A binder for this site on a type II toxin-antitoxin system RelE/ParE family toxin has to match a chemically mixed surface. Arginines and a lysine lie among acidic side chains, and beside them are aromatic rings and the start of the chain, so charges must be paired and nonpolar surface covered within the same interface.

Target sequence: MAYYVEWSPRARQVLRSMEKDLAERIASKVMDIQFAPYHFVEKLIGENAWRMRVGDYRVILDINEPEKKIEVLELGHRKNIYKK

The starting design is a 94-residue minibinder that meets the site with two helices and the loop between them.

Starting sequence: MDEKLLKKAKKKLAKISDVYNAIEDLEEDLGIDDYDDEIDKITRDLSRFYMVIEIAEENNIPIDEKKLKKQIEKLFKRAKKLLKVFEEIEEEEQ

Modelled complex:
């Protein structure tokens, strides 16, 4: 079964502030990977989270295997997302 | 359904996934975005093959094995071709 995708309030806010085509591209890729997410993401060192690459953007994910759920925690340009 | 064939298909998909991740690594290292549409298309097609196999396994749905193998091989060739493009760009910049 596909992983259930949930968007955090922060991720939704960033998505809404983006140019429409970019937001659709990012959302589409998250939905595209629902059946096999681990093949398209990298584990973040020192965090219990994964990243998905979409062009110059990064999407930070939590993947809950017992619930088969992907939570989109954060997204942003690669130059900005690691400066937190 | 033929368990051996599904295992071979999954193994081939895993190899394609490795190629996909190598492409993404090179894109990140080289800082180019000229091929984002093709990368997205490979992502979609690859994930859809994983979906088809999982649904068929969970529901015991027979799969046209010759067609599936042919389609997966086509995707593999597309991914390898794109990887080669990135490798050639890397060589030119070295």
């Amino acid at each position: 079964m596909a992983y259930y995708v949930e968007w955090s309030p922060r991720a939704r806010q960033v998505l809404r502030s983006m140019e429409k085509d970019l937001a659709e591209r990012i959302a589409s890729k998250v939905m595209d990977i629902q059946f096999a997410p681990y093949h398209f993401v990298e584990k973040l060192i020192g965090e219990n989270a994964w990243r998905m690459r979409v062009g110059d953007y990064r999407v930070i994910l939590d993947i809950n295997e017992p619930e088969k759920k992907i939570e989109v925690l954060e997204l942003g340009h690669r130059k900005n997302i690691y400066k937190k | 359904m033929d368990e051996k064939l599904l295992k071979k298909a999954k193994k081939k998909l895993a190899k394609i996934s490795d190629v996909y991740n190598a492409i993404e690594d090179l894109e990140e290292d080289l800082g180019i975005d000229d091929y984002d549409d093709e990368i997205d298309k490979i992502t979609r097609d690859l994930s859809r093959f994983y979906m088809v196999i999982e649904i068929a396994e969970e529901n015991n749905i027979p799969i046209d094995e010759k067609k599936l193998k042919k389609q997966i091989e086509k995707l593999f060739k597309r991914a390898k071709k794109l990887l080669k493009v990135f490798e050639e760009i890397e060589e030119e910049e070295q």

All structures here are models, and every call on whether binding rises, falls or holds comes from computation rather than measurement. Each trial makes one or more replacements in the parent, meaning the best design up to that point.

Trial 1 is D40E+M51Y, both in the binder's second helix. Asp40 forms a salt bridge with target Arg25, and Met51 lies against target Phe35. The variant is predicted to be a weaker binder than the parent and is set aside. Glu40 loses the salt bridge and only grazes target Ser28 and Asp32, while Tyr51 keeps the Phe35 contact and also reaches target Met1. The lost charge pair is a plausible cost, but the bulkier ring at 51 could also be responsible.

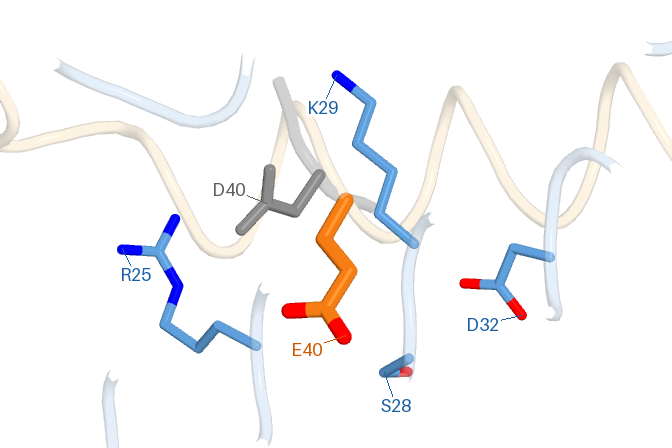
D40E beside target Arg25, Ser28, Lys29 and Asp32, with the old side chain in gray, the new one in orange and target residues in blue. Each close-up shows one of several predicted models, with close polar atoms joined by dashes; the discussion ignores those that don't recur across predictions.

Trial 2 is E24L+D33Y. Glu24, in the first helix, pairs with target Lys29 and rests against target Arg53, while Asp33, in the loop, sits near the like charge of target Asp56. Modelled binding strength seems higher than for the parent, and this variant becomes the new parent. Leu24 gives up the salt bridge but stays against Arg53. Tyr33 lies over target Gly55 and Asp56 and hydrogen bonds to target Arg78, which no longer bonds to the backbone of binder Glu28. Trading a repulsive carboxylate for a ring that can both pack and hydrogen bond probably helps, though neither replacement is tested alone.

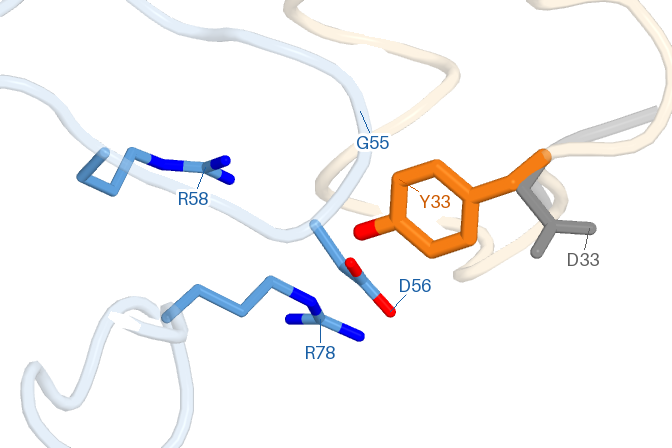
D33Y with target Gly55, Asp56, Arg58 and Arg78.

Trial 3 is Y20P+E54V. Tyr20, in the first helix, hydrogen bonds to target Lys29 and packs against target Phe40. Glu54, in the second, bonds to the backbone of target Met1 and touches both that residue and Phe35. The prediction classes the pair as affinity-reducing, so the parent stays. Pro20 has no lasting contact with the target, and Val54 keeps only Phe35. Both positions lose hydrogen bonds, and proline tends to disrupt a helix, so either replacement could account for the drop.

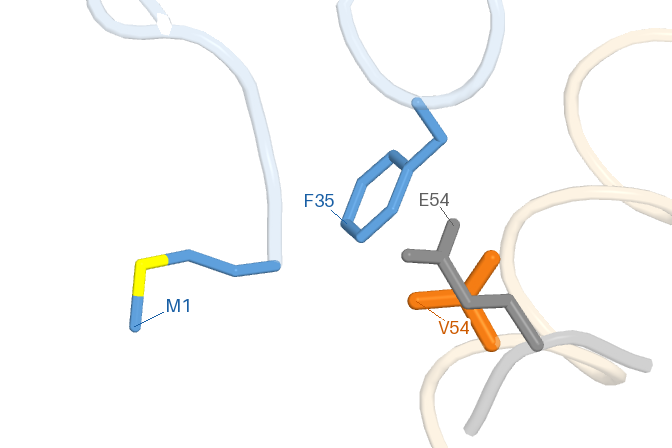
E54V with target Met1 and Phe35.

Trial 4 is I16V, at a first-helix position with no consistent target contact. Predicted recognition of the target is intact, and the parent is kept. Val16 also stays clear of the target, which probably explains why removing one carbon matters so little.

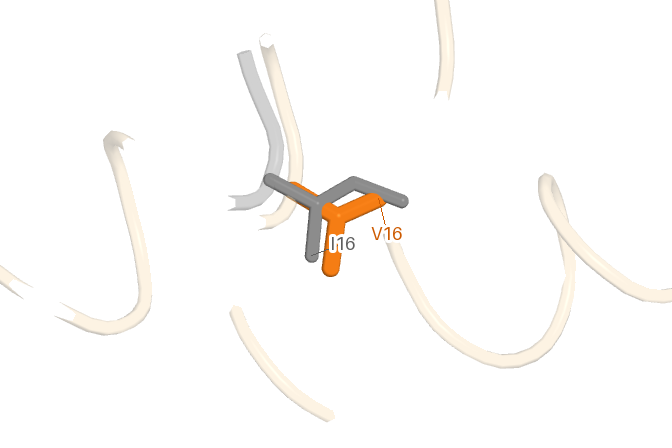
I16V, with no target residue near enough to be drawn.

Trial 5 is R44K. Arg44, in the second helix, lies against target Asp32 and forms a salt bridge with it. The replacement is predicted to make the binder more potent at binding the target, and it is carried forward. Lys44 retains the salt bridge and adds a hydrogen bond to target Ser28, and binder Ser47 now packs against Asp32. The slimmer lysine may fit here more easily than arginine with its broad guanidinium group.

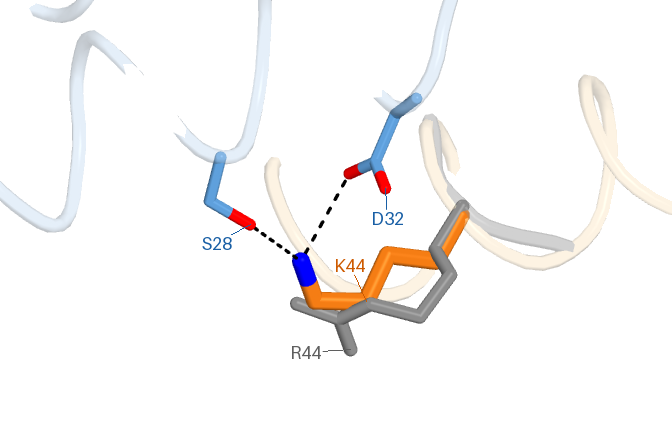
R44K with target Ser28 and Asp32.

Trial 6 is M51K, replacing on its own the methionine that contacts target Phe35. By the models, this is likely a better binder than the parent, and it takes over that role. Lys51 packs against the same ring and gains no new partner, so the contacts do not explain the gain. One possibility is that its flexible hydrocarbon chain covers Phe35 while its charged tip remains comfortable in water.

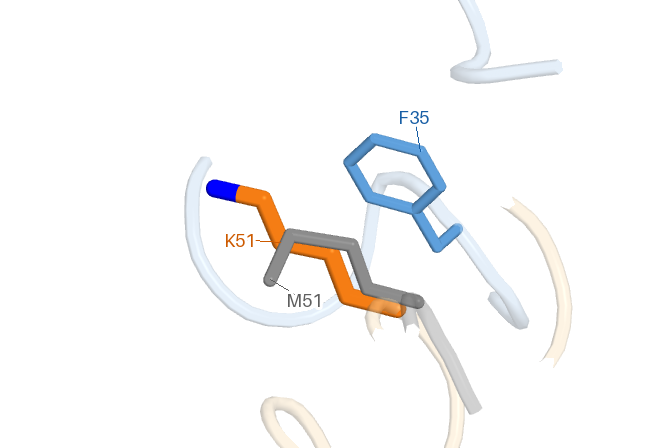
M51K with target Phe35.

Trial 7 is N21H. Asn21, in the first helix, hydrogen bonds to the backbone of target His39. The variant is expected to bind more weakly than the parent and is dropped. His21 preserves the hydrogen bond and also touches target Phe40, as does binder Ser47. Nothing in these contacts accounts for the decline, a reminder that added contact need not improve a design.

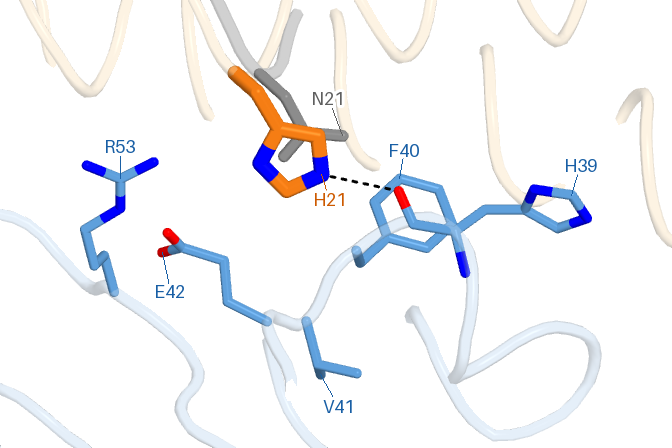
N21H with target His39, Phe40, Val41, Glu42 and Arg53.

Trial 8 is I55V, in the second helix, where the isoleucine rests on target Phe35. Computed binding strength seems level with the parent, which keeps Ile55. The shorter valine only brushes the ring, suggesting that this contact at the edge of the interface contributes little.

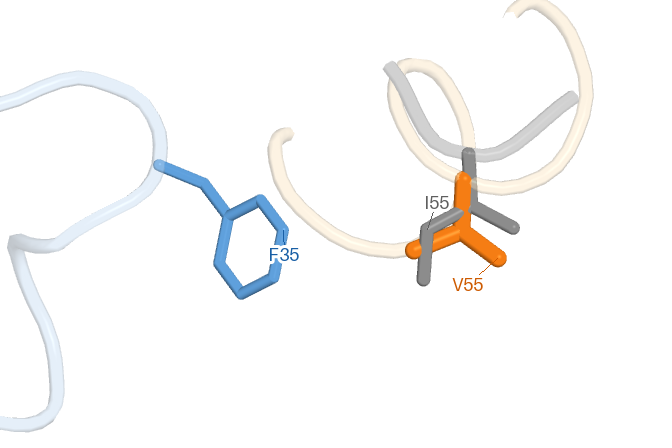
I55V with target Phe35.

Trial 9 is S47D+E54R, both in the second helix. Ser47 sits against target Asp32 and hydrogen bonds to its backbone, while Glu54 bonds to the backbone of target Met1 and touches Met1 and Phe35. The pair is classed as strongly affinity-reducing in the prediction and is discarded. The complex cannot be modelled with confidence, so no new contacts can be assigned. Asp47 would put a negative charge beside Asp32, and Arg54 would reverse the charge next to the target's amino terminus. Either could plausibly upset the fit.

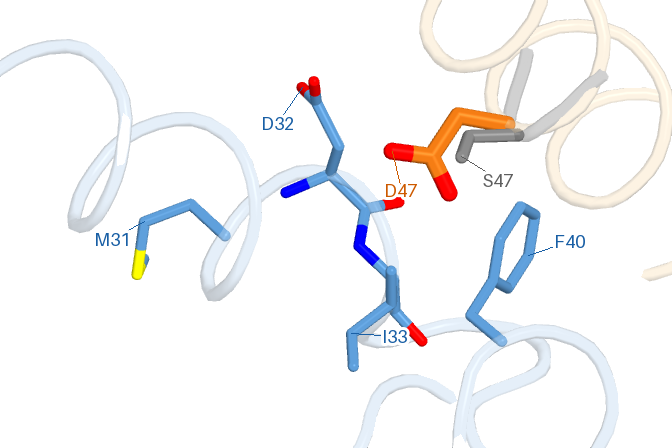
S47D, with the variant laid onto the parent's pose, beside target Met31, Asp32, Ile33 and Phe40.

Trial 10 is E58D. Glu58, further along the second helix, packs against target Met1 and hydrogen bonds to its backbone. Modelled recognition of the target is essentially unchanged, and the parent stands. Asp58 loses the packing but keeps the hydrogen bond, so the carboxylate may matter more than the length of the chain carrying it.

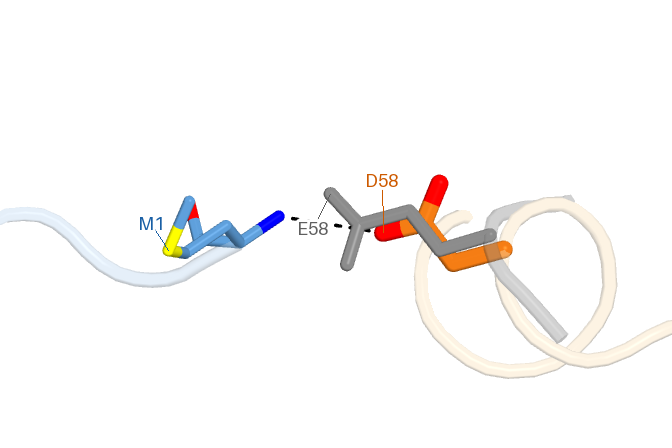
E58D with target Met1.

Trial 11 is K51I, exchanging the lysine that lies on target Phe35. This renders the binder far less potent in predicted binding, and Lys51 stays. Ile51 still touches Phe35, but binder Ser17 loses contact with target His39 and binder Glu54 no longer packs against target Met1. A stiff, branched side chain may shift how the helices sit on the target, which would account for changes so far apart.

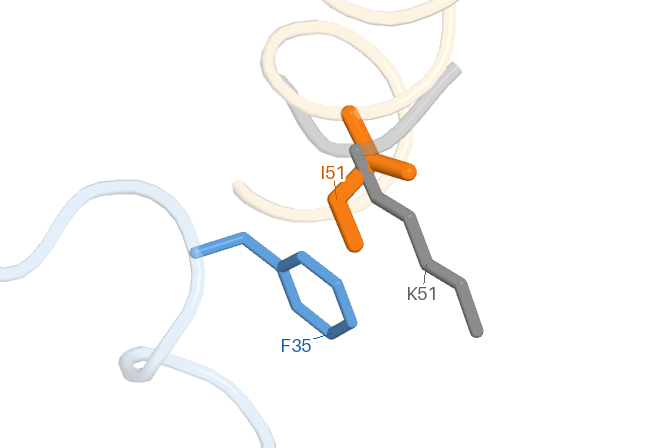
K51I with target Phe35.

Trial 12 is N21H+E28D, both in the first helix. Asn21 bonds to the backbone of target His39, and Glu28 forms salt bridges with target Arg51, Arg53 and Arg58. The models put the variant roughly on par with the parent, and it is not adopted. His21 again keeps the backbone bond and adds target Phe40, while Asp28 holds Arg53 and Arg58 but loses Arg51. Binder Ser47 shifts its packing from target Asp32 to Phe40, and binder Ser17 leaves His39. Since N21H alone is unfavorable, Asp28 may offset it, though the contacts do not show how. A shorter acid at 28 at least appears tolerable.

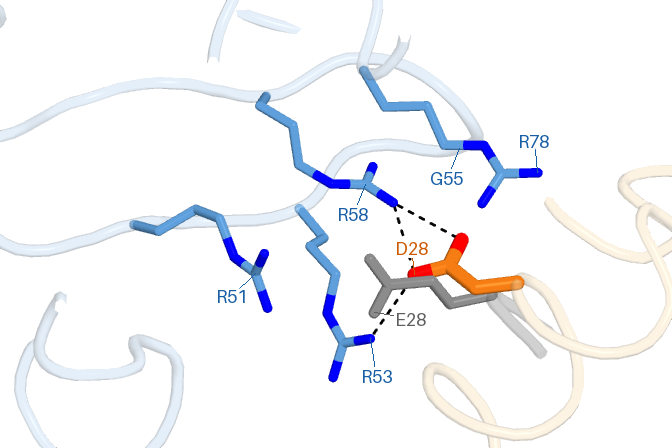
E28D with target Arg51, Arg53, Gly55, Arg58 and Arg78.

Trial 13 is E3L+D36Q. Glu3, in the first helix, makes no regular contact with the target, while Asp36, in the second, lies against target Arg25 and forms a salt bridge with it. The variant is predicted to bind about as well as the parent, which is retained. Leu3 remains away from the target. Gln36 turns to target Gly55, packing against it and hydrogen bonding to its backbone. Meanwhile binder Asp37 picks up a salt bridge with Arg25 and binder Asp40 packs against it, so neighboring acids seem able to cover for Asp36.

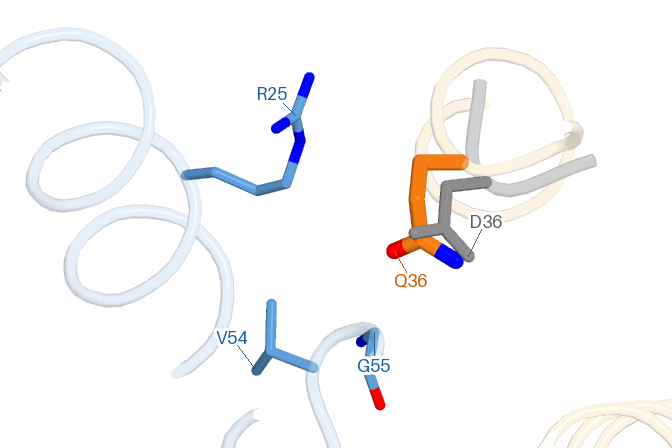
D36Q with target Arg25, Val54 and Gly55.

Trial 14 is D36L, a single replacement of the same aspartate that pairs with target Arg25. Predicted binding strength seems far lower than for the parent, and the variant is set aside. Leu36 finds no stable partner, and at the other end of the helix, binder Glu54 and Glu58 lose their hydrogen bonds to target Met1. Glutamine is tolerated without carrying a charge, so the likely problem is that leucine offers no polar bond at all and lets the helix shift.

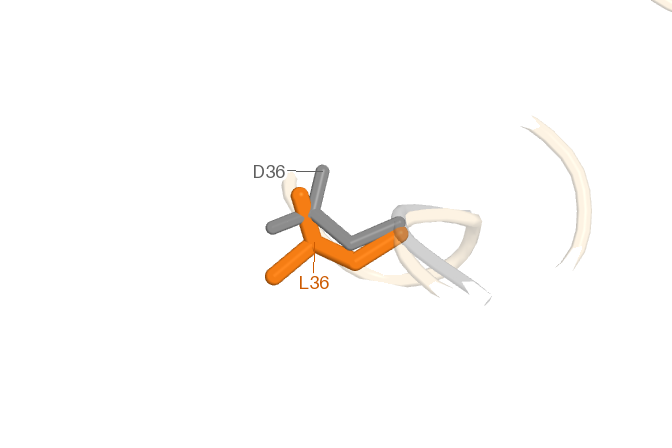
D36L, with the parent laid onto the new pose and no target residue near enough to be drawn.

Trial 15 is K44S. Lys44 hydrogen bonds to target Ser28 and pairs with target Asp32. The prediction classes this as affinity-neutral, and Lys44 is kept. Ser44 hydrogen bonds to target Lys29 and Asp32. Binder Asp40 gains packing and a backbone hydrogen bond with Lys29, binder Tyr20 loses its bond to that lysine, and binder Tyr33 packs against target Arg78. A positive charge thus seems dispensable at 44. With both lysine and serine faring better than arginine, a less bulky polar group may be what suits the position.

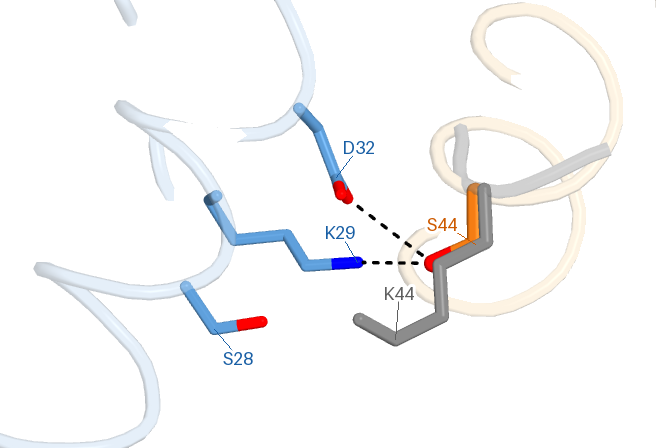
K44S with target Ser28, Lys29 and Asp32.

Trial 16 is K51L, again replacing the lysine against target Phe35. Computed recognition of the target is much poorer, so the parent stays. Leu51 keeps the Phe35 contact, but binder Ser17 loses target His39, binder Lys44 trades its bond with target Ser28 for packing on Asp32, and binder Ser47 shifts its packing from Asp32 to target Phe40. Every residue tried at 51 touches Phe35, so that contact does not distinguish them. The preference for lysine over methionine, isoleucine and leucine may reflect both its unbranched chain and its charged end.

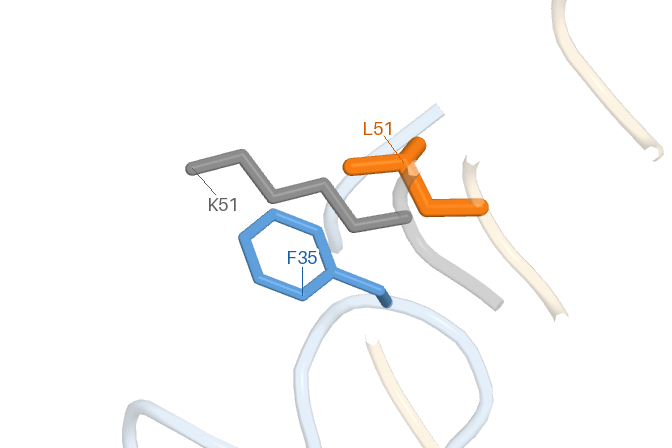
K51L with target Phe35.

Trial 17 is L46E+E58L, both in the second helix. Leu46 contacts target Phe40, and Glu58 lies against target Met1 and bonds to its backbone. Together they make the binder less potent in predicted binding, and neither is kept. Glu46 still touches Phe40, but binder Tyr50 no longer does, and Leu58 makes only glancing contact with Met1. Binder Lys44 also loses its bond to target Ser28, while binder Tyr33 gains one to target Asp56. A carboxylate against a phenyl ring and the missing bond to Met1 are both credible costs, and this trial cannot separate them.

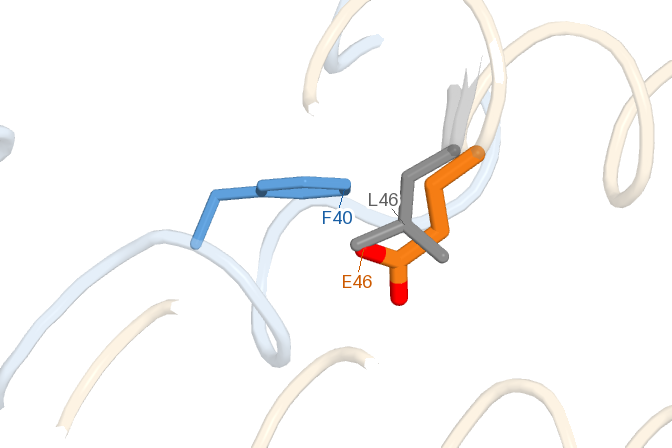
L46E with target Phe40.

Trial 18 is D25E. Asp25, in the first helix, forms a salt bridge with target Arg53 while sitting close to the like charge of target Glu42. The models make this likely a poorer binder than the parent, and Asp25 stays. Glu25 has no persistent contact with the target. The charge is unchanged, so the extra methylene probably carries the carboxylate out of position for Arg53.

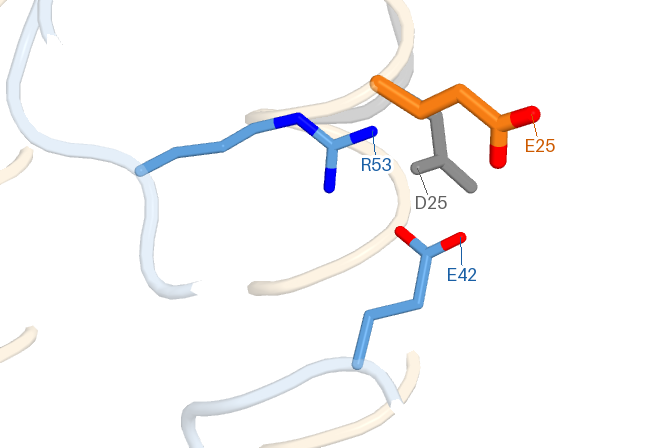
D25E with target Glu42 and Arg53.

Trial 19 is E28K+E58T. Glu28 pairs with target Arg51, Arg53 and Arg58, and Glu58 packs against and bonds to target Met1. The variant is predicted to be a much weaker binder than the parent and is discarded. Lys28 loses the salt bridges and only skims target Arg58 and Arg78, and Thr58 loses touch with the target. A new hydrogen bond from binder Asn21 to Arg53 does not compensate. Placing a positive charge among arginines is a likely cause, although the loss at Met1 may share the blame.

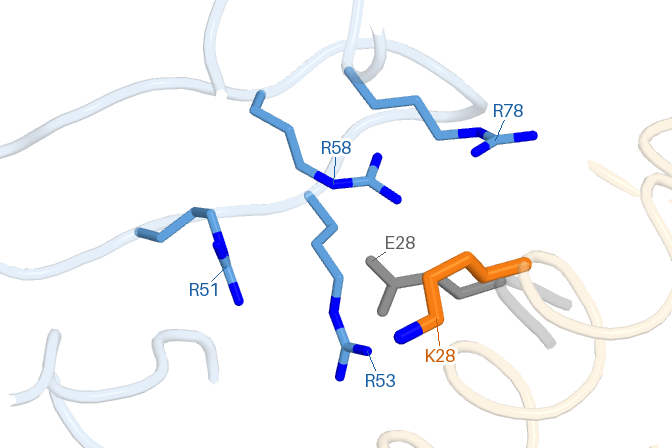
E28K with target Arg51, Arg53, Arg58 and Arg78.

The best design overall is the one from trial 6, carrying E24L+D33Y+R44K+M51K. Its interface is modelled with confidence, and it is predicted to bind far better than the starting design.

Final sequence: MDEKLLKKAKKKLAKISDVYNAILDLEEDLGIYDYDDEIDKITKDLSRFYKVIEIAEENNIPIDEKKLKKQIEKLFKRAKKLLKVFEEIEEEEQ

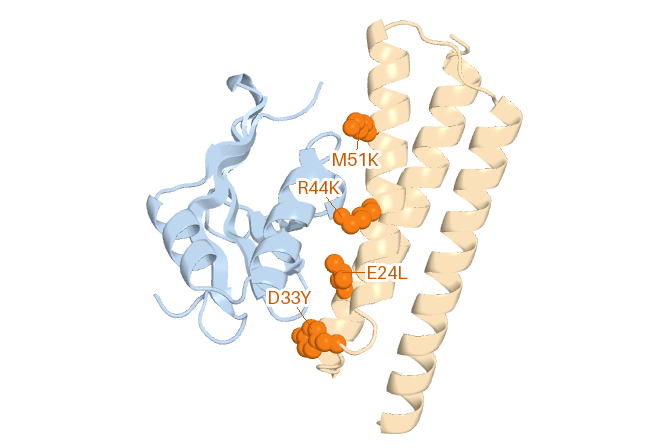
The whole final complex, with the target in pale blue, the binder in pale orange and the side chains that differ from the start as orange spheres.

Against this target, the predictions favor well-placed acids facing the arginines: a short aspartate at binder position 25 for target Arg53, and an acid at 28 for Arg51, Arg53 and Arg58. Near target Arg25, the best design keeps binder Asp40, and position 36 appears to need a polar side chain, whether aspartate or glutamine. Binder Leu24 against target Arg53 and binder Tyr33 over target Gly55 and Asp56 are favored as a pair. Beside target Asp32, lysine or serine at binder position 44 is preferred to arginine, with the small, neutral Ser47 alongside.

On the aromatic side of the site, the favored design covers target His39 and Phe40 with binder Tyr20, Leu46 and Tyr50, and bonds to the His39 backbone through Asn21. Target Phe35 is best met by lysine at binder position 51, and the backbone of target Met1 by acids at 54 and 58, the latter of either length. Binder positions 16 and 55 tolerate trimming to valine. The predictions argue against isoleucine or leucine at 51, leucine at 36, glutamate at 25 and histidine alone at 21. On the less certain evidence of paired replacements, they also disfavor proline in the first helix, an acid against target Phe40, and any charge placed next to a like charge on the target.